Tuning a minibinder against acireductone dioxygenase

The target is the Fe(2+)-requiring acireductone dioxygenase of Rhipicephalinae.

Target sequence: MVPKPDNKLTAWYVNEPDKVLDAQRIKQIIGDGAEFYETSSYEDAVAVLECIRQRKKIRYEDRLHLSPHKDDYVSMTDMFRREHKHPDEEVRYFERGTGFLDVRDKSDRWLRVQVQAGHLLVLPPQIYHRFSPATQQEEIVVHRLFEDVDTWTADFRDEEGDSSN

Starting binder: MKTAEEILEELRRLAEEQGGIRGLTLTENDRITFLAPDGNFSATVLVESLREIDLRDFMDVFIRIYPARR

A model of the two together, with the target as the first chain:
Amino acid sequence: MVPKPDNKLTAWYVNEPDKVLDAQRIKQIIGDGAEFYETSSYEDAVAVLECIRQRKKIRYEDRLHLSPHKDDYVSMTDMFRREHKHPDEEVRYFERGTGFLDVRDKSDRWLRVQVQAGHLLVLPPQIYHRFSPATQQEEIVVHRLFEDVDTWTADFRDEEGDSSN
Amino acid sequence: MKTAEEILEELRRLAEEQGGIRGLTLTENDRITFLAPDGNFSATVLVESLREIDLRDFMDVFIRIYPARR
């Protein structure tokens, strides 16, 4: 019998992969405004998203289907691997697949958050992050909710003045 | 002030210039929905959010995130 996967949100610093952190520690690192939900069904996720839409005045939403069987998989995943930020909060709900949502901490270190189906995250404004599927064979379906067009338009970390570490 | 239909038409024109994005529609409640033909992408935006921005800049970012099929 194959063990059921754990639905707990976990993370580790990229340079310390043996030190696995739980959701409470992740929230302490990311800071105020971060929210995490470990939903157990699509219906639970829909209910959480509806509450968020009302509370946060969501004006933009998209649904991304990243499939390794489609021609645009490499170009789309390459775009999401680019470090970027948004001026306001970003909500992500993972409907399908496993991936890594890397987030810069206050010391500019990469915290790698492992996300999977059922995870719903609210990222606070102006936090640099990047995303990749767990492997180049991973199919991802993710919903993203934004308060405004400026939040949706990514602010990539520019090499001309401030390259990332 | 541009109507929702005028904004949709301008977005369709910009999408045609790029040769990529199709499936732009206006839905109820003044939302514009983008639907990729192959189903790998959809997005919904309030028209009111589009009235105060440069639609070319918006479309340029949108296409970079979801490039046209080859």

Every structure and outcome here comes from prediction rather than measurement.

Round 1. Problem: Binder loop residue N40 pairs backbones with target H65, touches target K70 and hydrogen-bonds to target D72, while loop residue I53 grazes target V149. Would N40→Q/I53→F bind better or worse than the start? Solution: Neither; predicted binding is similar, so the start remains the running best. Q40 loses the D72 bond, F53 rests against V149, and the pose shifts, separating binder V61 from target T153. Gains and losses may cancel.

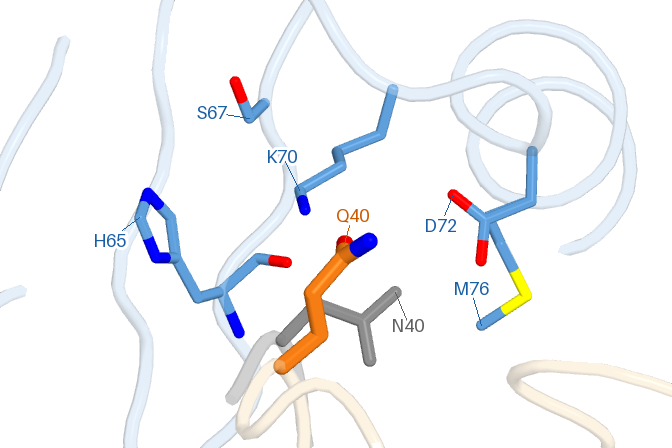
N40→Q is shown with the old side chain gray, the new one orange, and target residues including H65, K70 and D72 blue. Dashes in these pictures mark polar contacts in a single prediction; some don't hold up in repeat predictions, and the text doesn't count them.

Round 2. Problem: Binder T44, in strand 3, pairs backbones with target E61; S49, in helix 2, brushes target R59, D148 and V149. A colleague suspects T44→A/S49→A weakens binding; does it? Solution: No, predicted binding strengthens, and both mutations are kept. A44 retains the backbone bond and A49 settles against R59. That closer fit may help, but neither mutation can be credited alone.

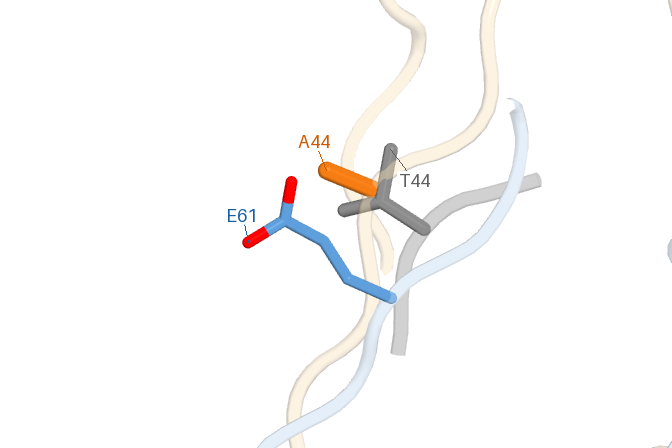
T44→A is shown beside target E61.

Round 3. Problem: Binder V45, in strand 3, lies against target Y60. Would V45→D compromise the hold? Solution: Very likely; predicted binding falls sharply. No reliable pose emerges, plausibly because burying a charge against an aromatic ring is costly.

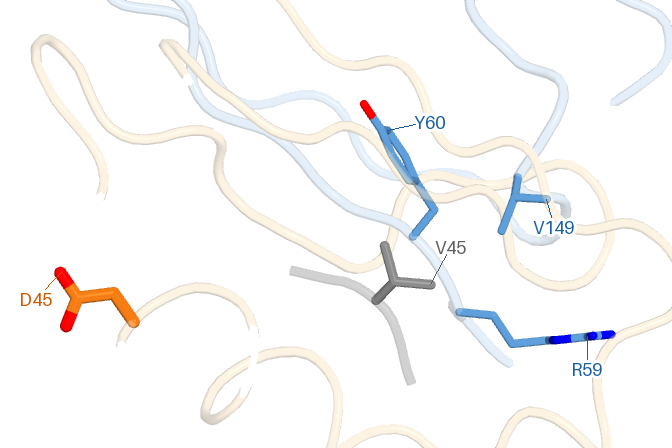
V45→D is overlaid on the earlier pose near target R59, Y60 and V149.

Round 4. Problem: Binder E52, in helix 2, forms a salt bridge with target R59. Does E52→K disrupt association? Solution: No, modelled association is about the same, and E52 stays. K52 sits near the like-charged R59 but bridges to target D148, while binder E48 picks up R59, which probably compensates.

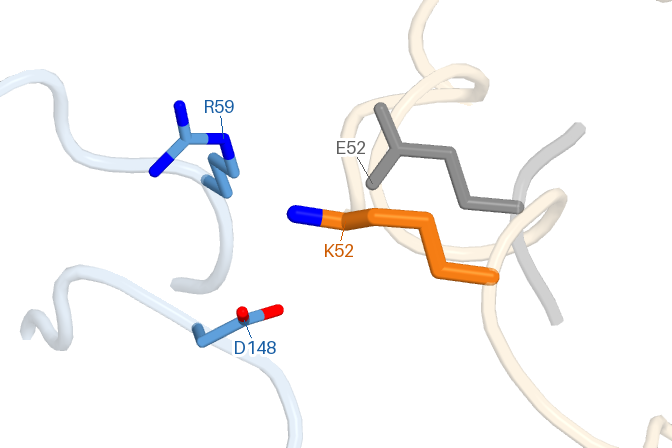
E52→K is shown with target R59 and D148.

Round 5. Problem: Binder A44 joins strand 3 to the backbone of target E61. After A44→Y, how well does the design bind? Solution: Probably less well than the running best. The backbone bond survives, and binder R69 even gains a salt bridge to target D72, so the contacts do not explain the drop.

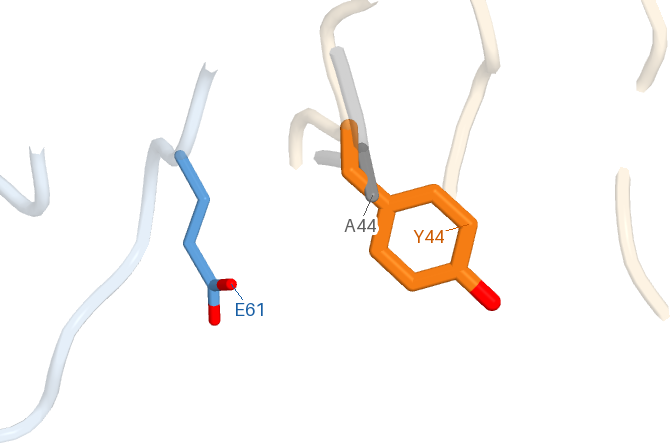
A44→Y is shown beside target E61.

Round 6. Problem: Binder V45 contacts target Y60 from strand 3. Would a V45→E variant bind better or worse? Solution: Far worse, by prediction, with no dependable pose. A longer acid fares as aspartate did, suggesting that this spot needs a nonpolar side chain.

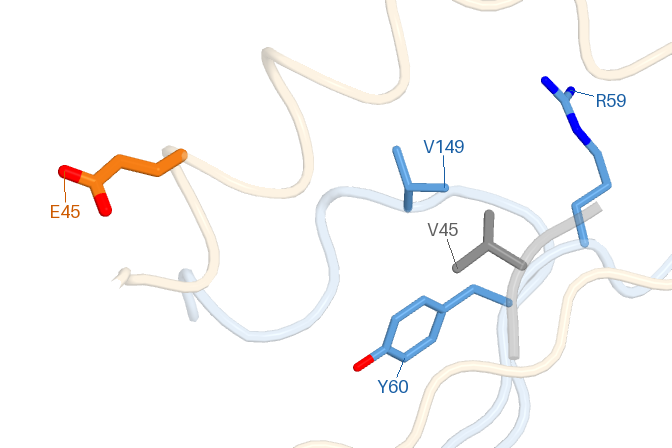
V45→E is overlaid on the earlier pose near target R59, Y60 and V149.

Round 7. Problem: Binder S42, in strand 3, pairs backbones with target R63. Is it true that S42→E binds more poorly? Solution: No, it is predicted to bind far more strongly and becomes the running best. E42 keeps the backbone bond and adds a salt bridge to R63, so complementary charge probably reinforces the strand pairing.

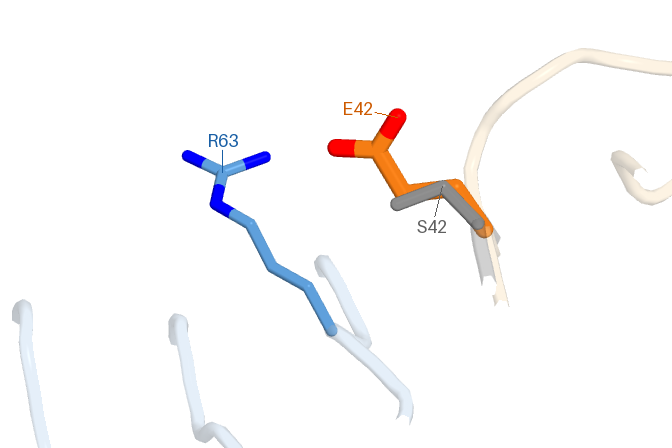
S42→E is shown beside target R63.

Round 8. Problem: Binder loop residue N40 meets the target at the H65 backbone, K70 and D72. Would N40→E loosen the hold? Solution: Yes, the predicted hold weakens. E40 bridges to target R63 and K70 and still hydrogen-bonds to H65, but the backbone pairing and D72 bond disappear. Binder F41 and V45 also leave target L64 and V149, respectively. These losses apparently outweigh the new contacts.

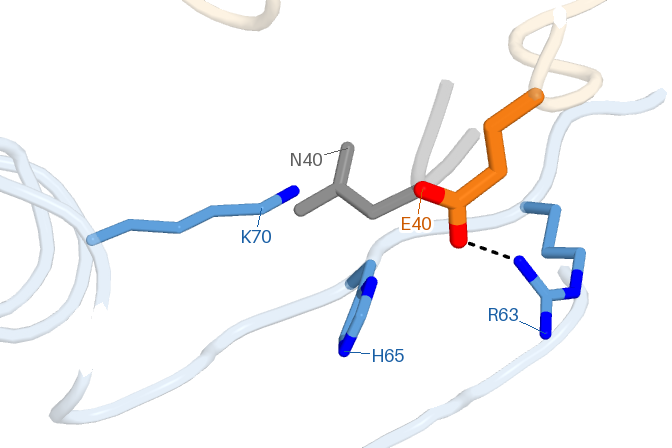
N40→E is shown in the new pose with target R63, H65 and K70.

Round 9. Problem: Binder E42, in strand 3, bonds to target R63 through both backbone and charge; V61, in helix 3, now touches target W152. Does E42→Y/V61→M disrupt association? Solution: Yes, severely, in the model. Y42 keeps only the backbone bond, while M61 still touches W152. The lost salt bridge is a likely cause, given round 7, though M61 may contribute.

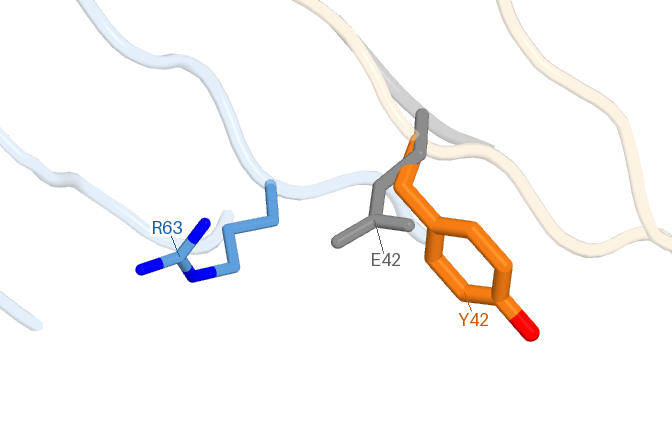
E42→Y is shown beside target R63.

Round 10. Problem: Binder I65, in helix 3, leans on target W152. How well does the design bind after I65→F? Solution: Probably about as well as before, so I65 stays. F65 reaches target R144 as well as W152, but neighbouring contacts are traded: binder A43, for example, swaps target Y60 for W152. The ring seems to rearrange packing without improving it.

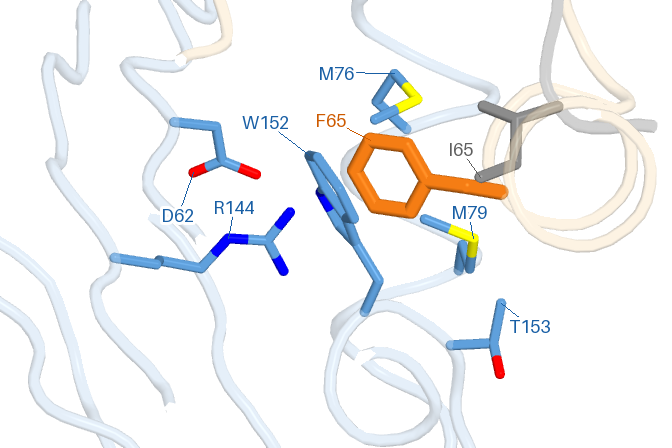
I65→F is shown in the new pose with target residues including R144 and W152.

Round 11. Problem: Binder loop residue N40 contacts target H65, K70 and D72, and A49, in helix 2, touches target R59. Would N40→L/A49→D bind better or worse than the running best? Solution: Predicted binding is far worse, with no trustworthy pose. Leucine cannot make side-chain hydrogen bonds, and aspartate may be repelled by target D148, but the effects cannot be separated.

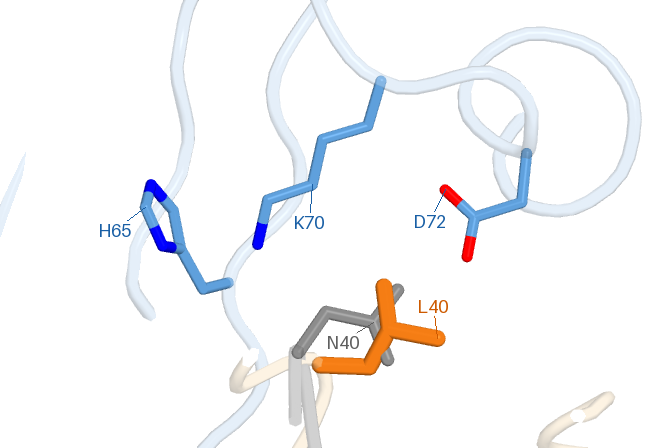
N40→L is shown with target H65, K70 and D72.

Round 12. Problem: Binder A49 sits against target R59 from helix 2. Should you believe a colleague who expects A49→Q to bind more poorly? Solution: Yes, computed binding drops steeply. Q49 keeps R59 and hydrogen-bonds to target D148 and the V149 backbone, yet binder F41 loses target L64. The longer side chain may strain the fit elsewhere.

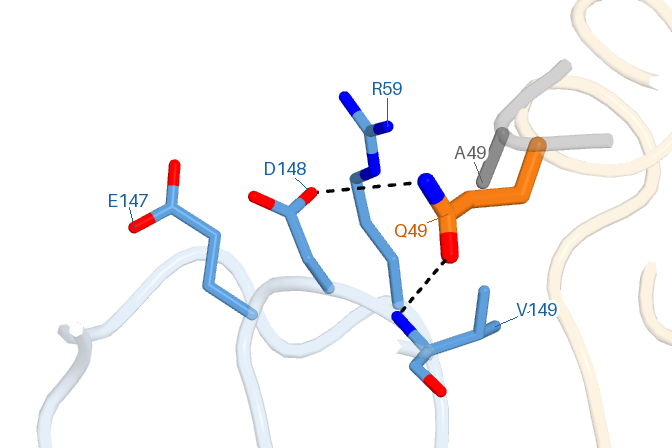
A49→Q is shown with target R59, E147, D148 and V149.

Round 13. Problem: Binder loop residue Y66 rests on target M76. Would Y66→F compromise the hold? Solution: Unlikely; the predicted hold tightens, and the mutation is kept. F66 contacts both target L64 and M76. Shedding the hydroxyl probably suits this nonpolar patch.

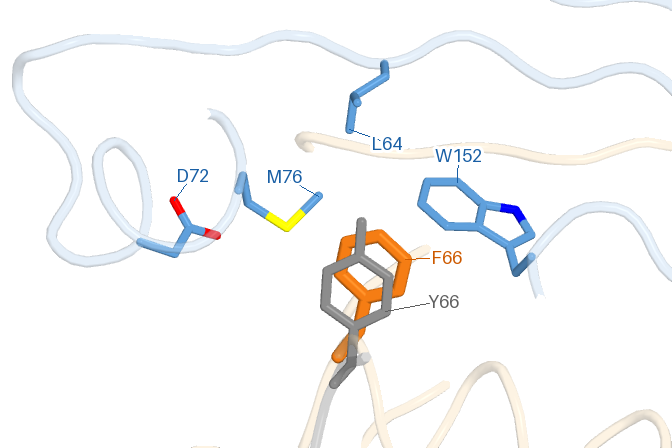
Y66→F is shown with target L64, D72, M76 and W152.

Round 14. Problem: Binder A43, in strand 3, touches target Y60. Does A43→G disrupt association? Solution: Yes, modelled association suffers greatly. G43 loses Y60 and only skims target E61 and D62. Removing the methyl group likely costs packing and makes the strand more flexible.

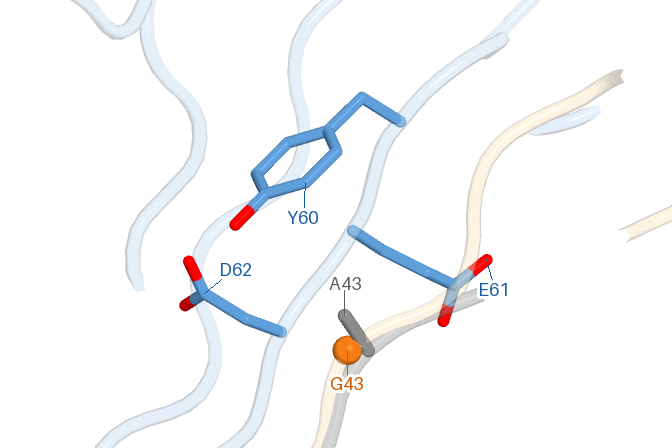
A43→G is shown with target Y60, E61 and D62.

Round 15. Problem: Binder F62, in helix 3, nestles against target Y60 and W152. After F62→W, how well does the design bind? Solution: Probably less well than before. W62 touches the same residues, so the contacts offer no explanation; the larger ring may simply fit less comfortably.

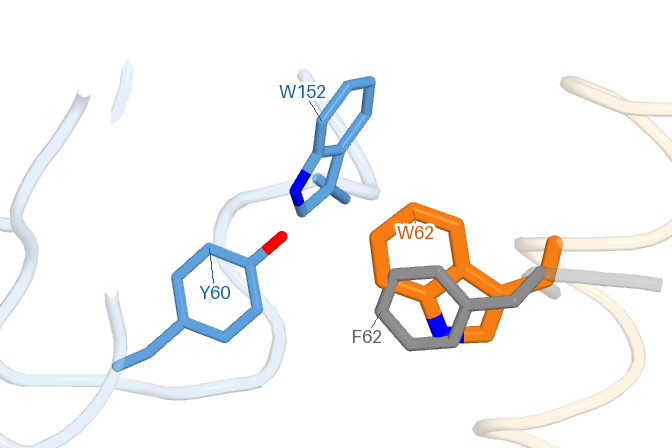
F62→W is shown with target Y60 and W152.

Round 16. Problem: Binder loop residue D38 forms a salt bridge with target K70 near the like-charged target D72; I65, in helix 3, touches target W152. Would D38→E/I65→D bind better or worse? Solution: Far worse, by prediction, and no reliable pose emerges. Placing a charge against W152 is the more drastic change and the likelier cause, although neither mutation is tested alone.

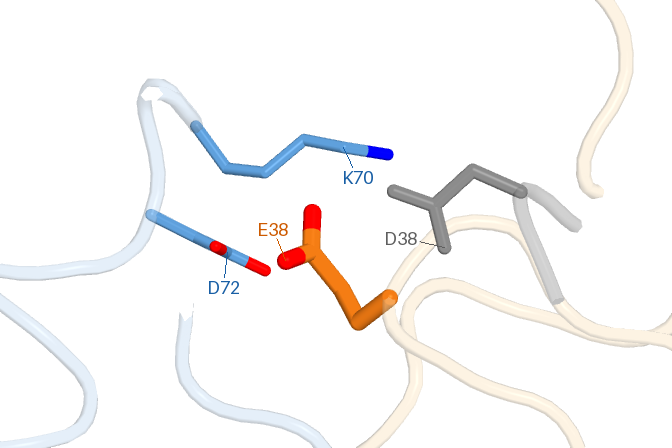
D38→E is overlaid on the earlier pose near target K70 and D72.

The best design overall comes from round 13. It carries S42→E/T44→A/S49→A/Y66→F and is predicted to bind far better than the start.

Final binder: MKTAEEILEELRRLAEEQGGIRGLTLTENDRITFLAPDGNFEAAVLVEALREIDLRDFMDVFIRIFPARR

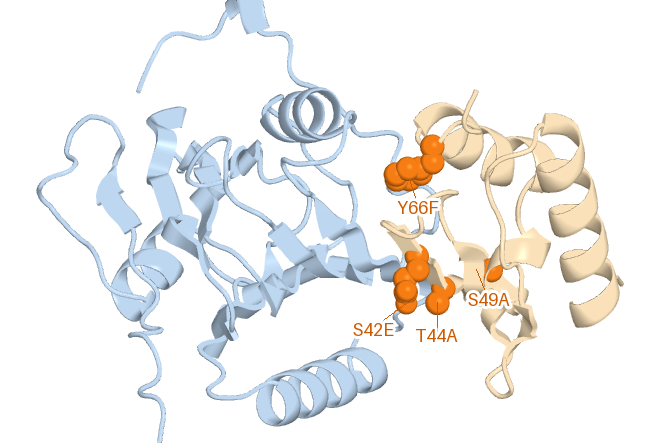
The final complex shows the target in pale blue and the binder in pale orange, with side chains that differ from the start as orange spheres.

The predictions favor a binder whose positions 40, 42, 44 and 46 pair backbones with target H65, R63, E61 and R59. Along this stretch, they prefer neutral asparagine to glutamate at 40, alanine to glycine at 43, alanine to tyrosine at 44, and nonpolar valine at 45 against target Y60. Glutamate is favored at 42, opposite target R63, although its salt bridge is absent from the final model.

Around the strand, they favor a small side chain at binder position 49 beside target R59, phenylalanine at 62 against target Y60 and W152, a hydrophobic residue at 65 against W152, and phenylalanine at 66 on target L64 and M76. They argue against acids at 45 and probably 65, and against extra bulk at 44, 49 or 62. New polar contacts are not expected to help when they come at the expense of backbone pairing or nonpolar packing.